Designing a nanobody against Annandia thioredoxin

The target is thioredoxin from Annandia, a member of a family of small redox proteins. The site combines a strand running from L90 to N95, a helix carrying L106, K109 and F110, and the loop residues K98 and F113.

Target sequence: MSKKNKNIINVENDNIDIILKKSNKLILLDFWASWCNPCKIQLSIIEEIYIEYYKKIEIYKINIDYNKNTVLKYNIKSIPTIFFFKCKKLLYKTNGIKNKKDLCNLINKFSEF

The binder is a nanobody of 124 residues, starting from: QVQLQESGGGLVQAGGSLRLSCAASGRTLSTYSMGWFRQAPGKEREFVAAINRSGGSTYDADSVKGRFAISRDNAKNTVYLQMNSLKPEDTAVYYCAAGRHDGLATVRQLYDYWGQGTQVTVSS

Numbering is sequential along each chain and follows no antibody scheme. All structures and binding outcomes here come from computer prediction, and none has been measured.

In the starting design, the binder's CDR3 loop lies along the target strand and reaches over to the helix, while CDR2 touches the strand. Each candidate is built from the baseline, the best design so far, and compared with it.

The first candidate changes A to S at position 105 in CDR3, where the alanine rests against the target's Y92. Predicted affinity after this substitution is about level with the baseline. The serine keeps that contact and adds a hydrogen bond to the backbone of target L91, and binder D102 gains a salt bridge to target K98. However, binder L110 loses touch with target L106. The gains and the loss may offset each other, and the alanine stays.

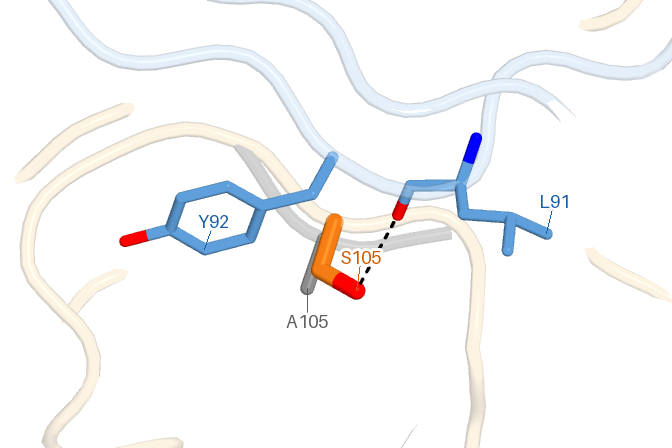
A to S at position 105 beside target L91 and Y92, with the old side chain gray, the new one orange and target residues blue. In every panel, a dashed line is a polar contact in that particular model; the text goes by what most predictions agree on, which may be fewer bonds.

Next come S to T at position 57, T to V at 58 and Y to G at 59 in CDR2, plus L to M at 104 in CDR3. On the target, S57 only grazes N95, T58 has no lasting partner, Y59 leans on L90, and L104 lies against K93 and pairs with its backbone. With these substitutions, the binder ends up binding better in the prediction.

T57 now touches the target's K93 and hydrogen bonds to N95, while V58 brushes K93. G59 gives up target L90, but M104 reaches it while keeping its hold on K93, and binder T106 settles against target L91. The longer, flexible methionine plausibly covers for the missing tyrosine, though no single substitution can take the credit. All four carry forward into the new baseline.

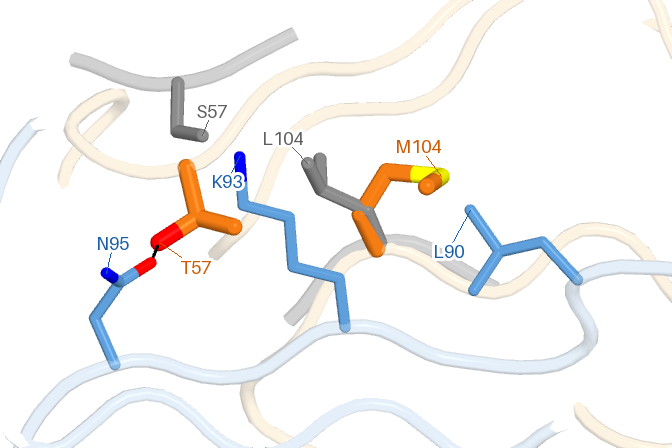
L to M at position 104 and S to T at 57, with target L90, K93 and N95.

Another candidate changes G to L at position 103, A to Y at 105, T to R at 106 and Q to N at 109. G103 and A105 contact the target's Y92, T106 hydrogen bonds to the backbone of target L90 and L91, and Q109 touches target K109 and F113. Checked in silico, this looks like a large downgrade. No reliable binding pose emerges, so there are no new contacts to read. Three small residues along the strand become bulky at once, which may leave the loop unable to lie close.

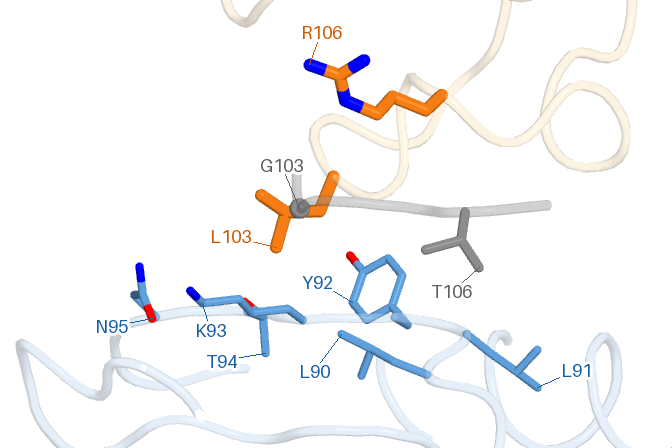
G to L at position 103 and T to R at 106, with the target strand from L90 to N95.

The next set is V to T at position 58, H to L at 101, M to L at 104 and T to E at 106. On the target, V58 brushes K93, H101 sits against Y92, M104 spans L90 and K93, and T106 bonds to the backbone of L90 and L91. Predicted affinity after these changes falls far below the baseline.

L101 contacts the target's L106 instead of Y92, and L104 no longer reaches L90. E106 touches target L90 and keeps the backbone pairing with L91, but the threonine's side-chain hydrogen bonds are gone. Binder T57 also lets go of target K93 and N95, and D102 loses its bond to target T94. Weaker attachment along the strand is a likely cause, although it cannot be traced to one substitution.

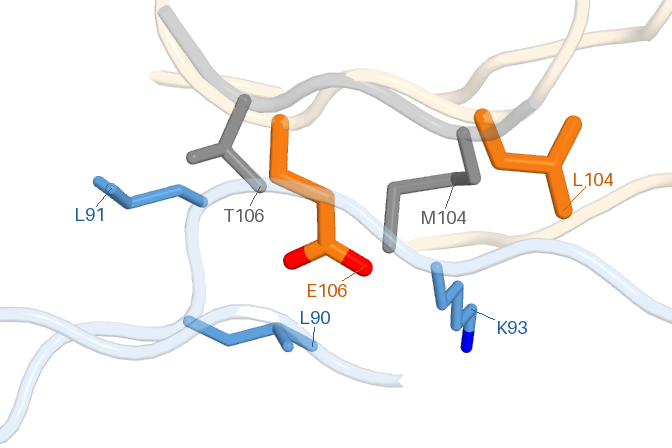
M to L at position 104 and T to E at 106, with target L90, L91 and K93.

Now L goes to F at position 110, where the binder's leucine nestles among the target's Y92, L106, K109 and F110. As for this substitution, the binder is predicted to bind worse. The phenylalanine touches the same residues, but binder D102 trades its backbone bonds to target Y92 and T94 for a different bond to Y92, and M104 slips off target L90. The rigid ring may fit only by nudging the rest of the loop. The leucine stays.

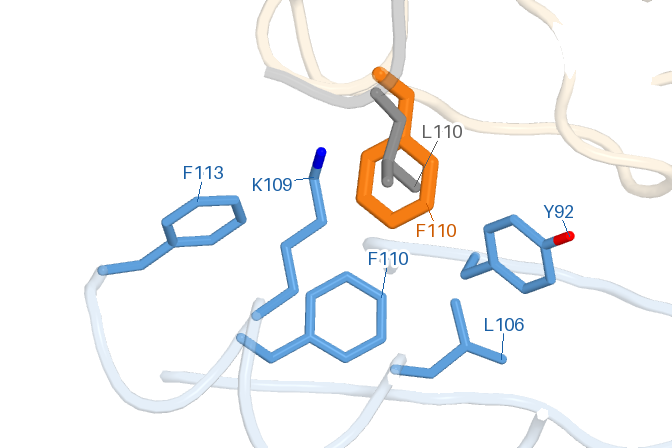
L to F at position 110, with target Y92, L106, K109, F110 and F113.

The following candidate changes T to P at position 57, G to H at 103, V to T at 107 and L to E at 110. On the target, T57 holds K93 and N95, G103 bonds to Y92 through its backbone, V107 rests on F113, and L110 fills the patch between Y92 and the helix. In silico, the combination looks like a major step down, and it yields no dependable pose. Placing a charge in a greasy patch is one plausible cost, and proline's lack of a hydrogen-bonding side chain is another.

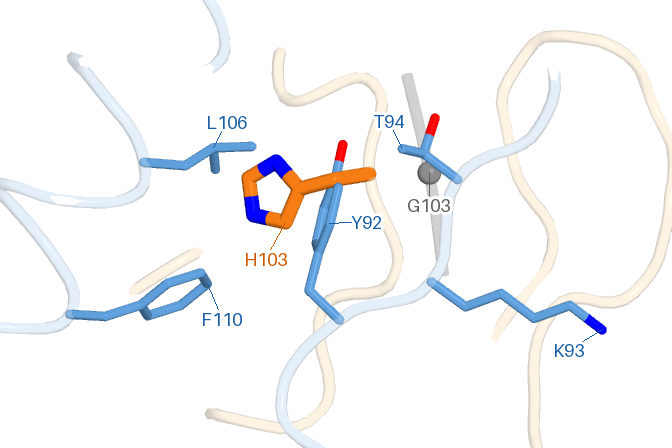
G to H at position 103, overlaid on the baseline pose with target Y92, K93, T94, L106 and F110.

A single substitution follows, L to S at position 110, replacing the leucine that contacts the target's Y92 and helix. Computed affinity drops far below the baseline, with no convincing placement of the nanobody. Serine is short and polar, so it probably leaves this hydrophobic surface uncovered. That one change does so much suggests the position anchors the interface.

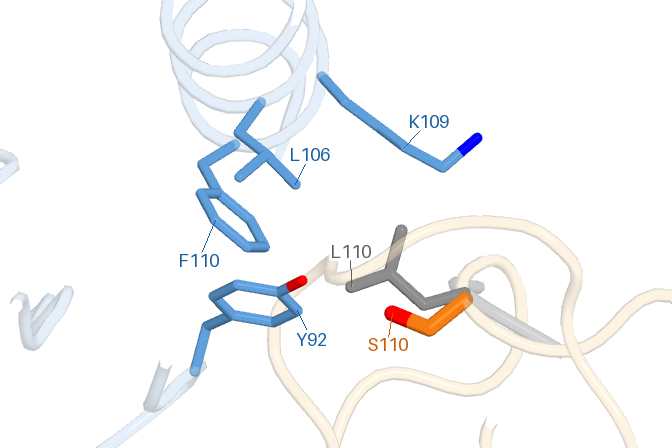
L to S at position 110, overlaid on the baseline pose with target Y92, L106, K109 and F110.

Next are H to F at position 101, D to T at 102, T to S at 106 and L to I at 110. H101 and L110 both touch the target's Y92, D102 bonds to target Y92 and T94 and forms a salt bridge with K98, and T106 grips target L90 and L91. With this set, the binder ends up much worse in the prediction, and its position is uncertain. Serine and isoleucine resemble the residues they replace, but with the aspartate and histidine also gone, their own effects are unknown.

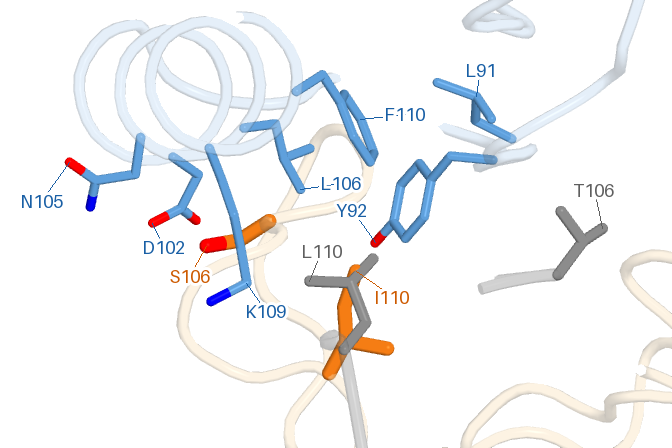
L to I at position 110 and T to S at 106, overlaid on the baseline pose near target L91, Y92, L106, K109 and F110.

Then comes G to T at position 103 alone, where the glycine's backbone hydrogen bonds to the target's Y92. Checked in silico, it looks like a severe downgrade, and no trustworthy complex forms. Glycine has no side chain and can adopt backbone angles that other residues resist. The loop probably needs that compactness or that freedom, which would also fit the earlier candidates with leucine and histidine here.

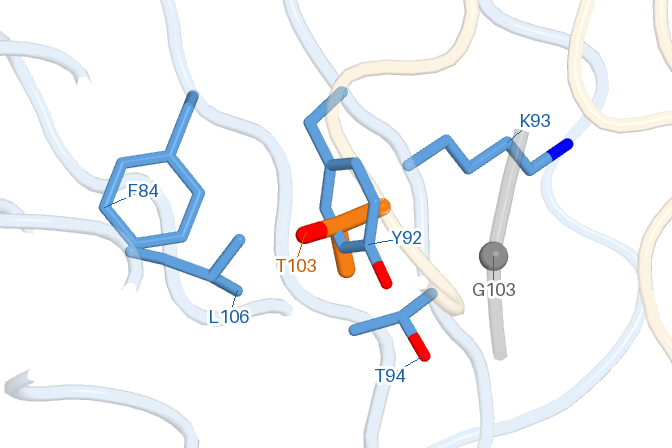
G to T at position 103, overlaid on the baseline pose with target F84, Y92, K93, T94 and L106.

Another candidate changes V to A at position 107, where the valine leans on the target's F113. Predicted affinity after the substitution stands below the baseline. Alanine still touches F113, so the contacts alone do not explain the drop. Its smaller side chain may simply cover less of the aromatic ring, and the valine stays.

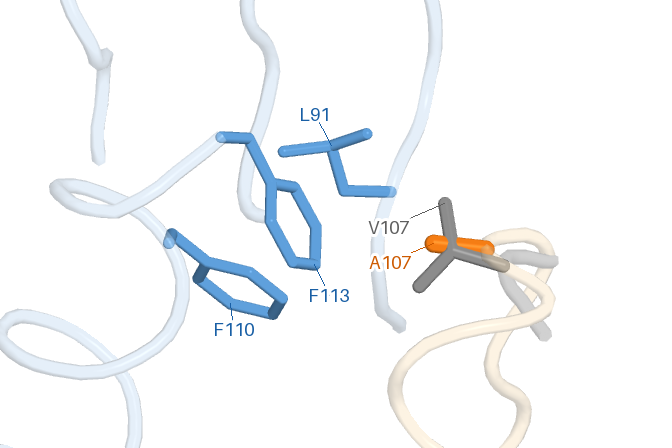
V to A at position 107, with target L91, F110 and F113.

The next group is D to W at position 102, G to K at 103, V to I at 107 and L to E at 110. On the target, D102 contacts Y92, T94 and K98, G103 bonds to Y92, V107 meets F113, and L110 sits against the helix. As for these changes, the binder is expected to bind far worse, and no clear pose is found. Losing the glycine and making position 110 polar each appear costly alone, so this says little about the tryptophan or isoleucine.

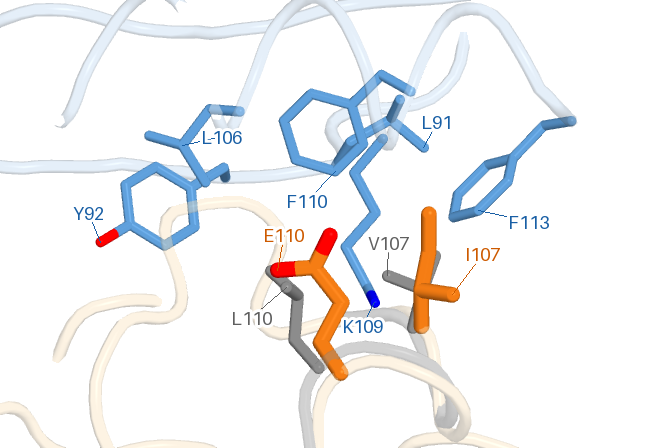
L to E at position 110 and V to I at 107, overlaid on the baseline pose with target L91, Y92, L106, K109, F110 and F113.

Now T goes to Y at position 57, D to H at 102, G to F at 103 and L to M at 110. T57 holds the target's K93 and N95, while the other three all contact its Y92. In silico, this looks like a steep decline, without a credible binding arrangement. A phenyl ring in place of the glycine is a reasonable suspect, but the four effects cannot be separated.

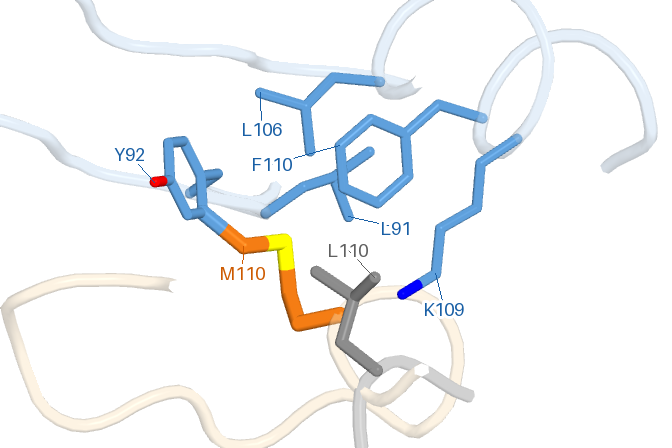
L to M at position 110, with target L91, Y92, L106, K109 and F110.

The following candidate changes M to F at position 104, where the methionine lies across the target's L90 and K93 and pairs with the K93 backbone. Modelled affinity lands far below the baseline. Phenylalanine keeps these contacts, while binder D102 loses its backbone bond to target Y92. That small visible change hardly explains so large a drop, though a stiff ring may sit less comfortably here than methionine or leucine.

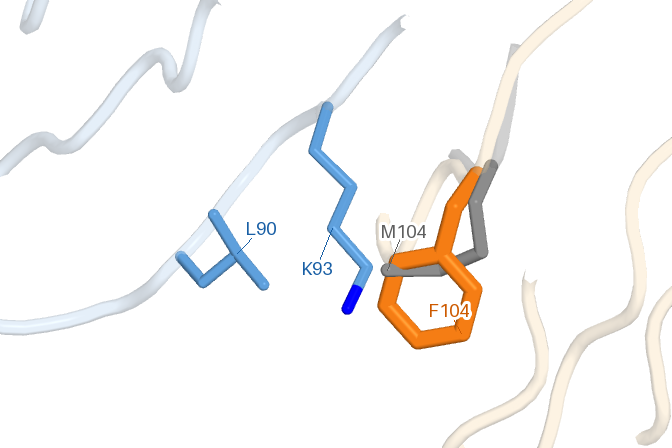
M to F at position 104, with target L90 and K93.

Next, L to M at position 110 is tried by itself, replacing the leucine among the target's Y92, L106, K109 and F110. With this substitution, the binder ends up with stronger predicted binding. Methionine keeps target Y92, K109 and F110 but no longer touches L106, so added contacts are not the explanation. Its flexible, unbranched chain may fit the patch with less strain. The poor result of the earlier set containing it thus probably came from the accompanying changes. M110 joins the baseline.

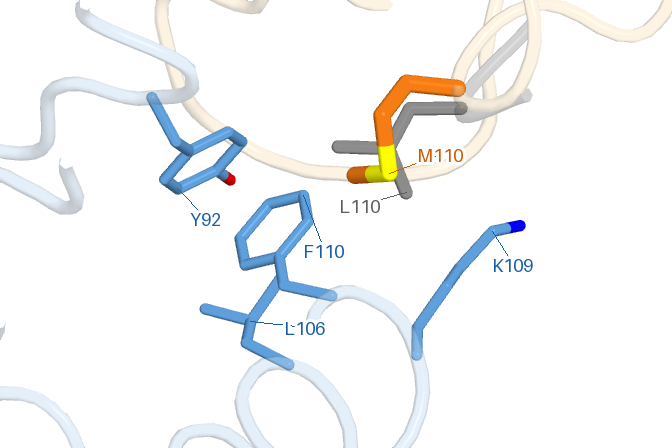
L to M at position 110, with target Y92, L106, K109 and F110.

From there, a candidate changes T to I at position 57, D to N at 102, G to N at 103 and M to D at 110. On the target, T57 contacts K93 and N95, D102 bonds to Y92 and T94, G103 bonds to Y92, and M110 rests on Y92, K109 and F110. Checked in silico, it looks like a heavy loss, with no well-defined pose. Once again the glycine is replaced and position 110 turns polar, and either could be enough.

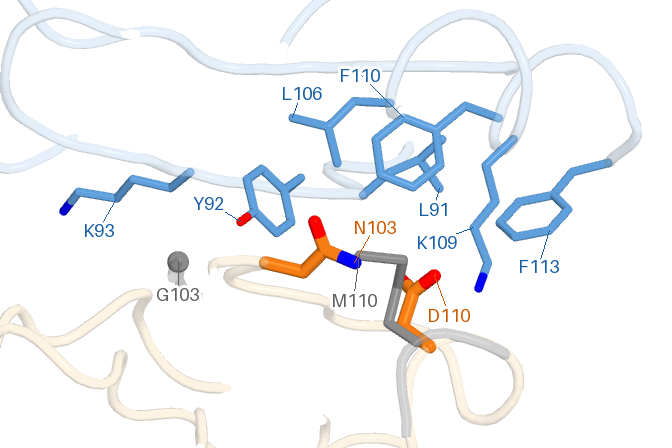
M to D at position 110 and G to N at 103, overlaid on the baseline pose with target L91, Y92, K93, L106, K109, F110 and F113.

Another substitution is A to R at position 105, where the alanine sits against the target's Y92. Predicted affinity stands far below the baseline, and the nanobody cannot be placed with confidence. Since serine is tolerated here, polarity alone is unlikely to be the trouble. Arginine is probably too long for the space, and its charge may be unwelcome near the target's lysines.

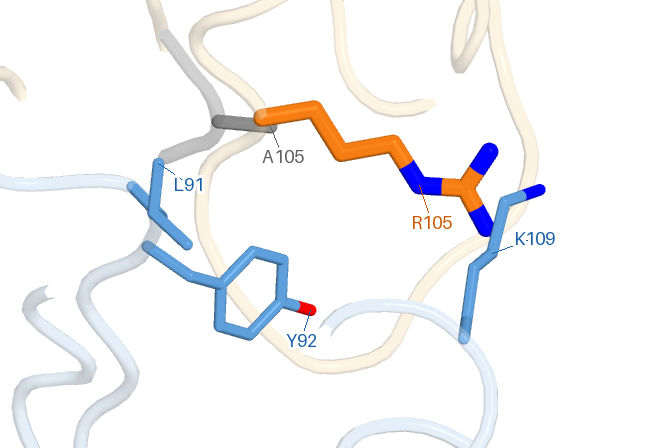
A to R at position 105, overlaid on the baseline pose with target L91, Y92 and K109.

The best design overall carries T57, V58, G59, M104 and M110. It is predicted to bind better than the starting nanobody, and its interface is modelled with confidence.

Final sequence: QVQLQESGGGLVQAGGSLRLSCAASGRTLSTYSMGWFRQAPGKEREFVAAINRSGGTVGDADSVKGRFAISRDNAKNTVYLQMNSLKPEDTAVYYCAAGRHDGMATVRQMYDYWGQGTQVTVSS

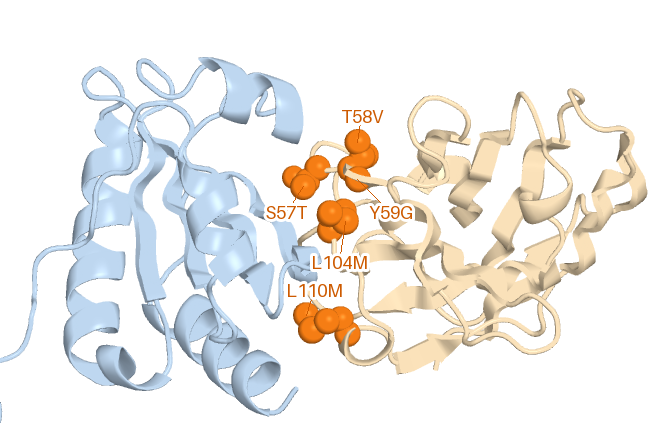
The final complex, with the target pale blue, the binder pale orange and side chains that differ from the start as orange spheres.

For this target, the predictions favor a CDR3 that lies close along the exposed strand. Binder positions 102 to 104 and 106 supply backbone hydrogen bonds to target L91 through T94, with glycine preferred at 103 and a small residue, alanine or serine, at 105. The best design uses methionine at 104 to cover target K93, and threonines at 57 and 106 to bond to target N95 and the L90 and L91 backbone. Those three choices are supported mainly by candidates with several substitutions.

Toward the helix, the predictions favor hydrophobic side chains of moderate size. Valine does better than alanine at binder position 107, against target F113. At binder position 110, against target Y92, K109 and F110, methionine leads and leucine follows. They argue against replacing the glycine at 103, adding bulk at 105, putting a phenyl ring at 104 or 110, and making 110 polar or charged.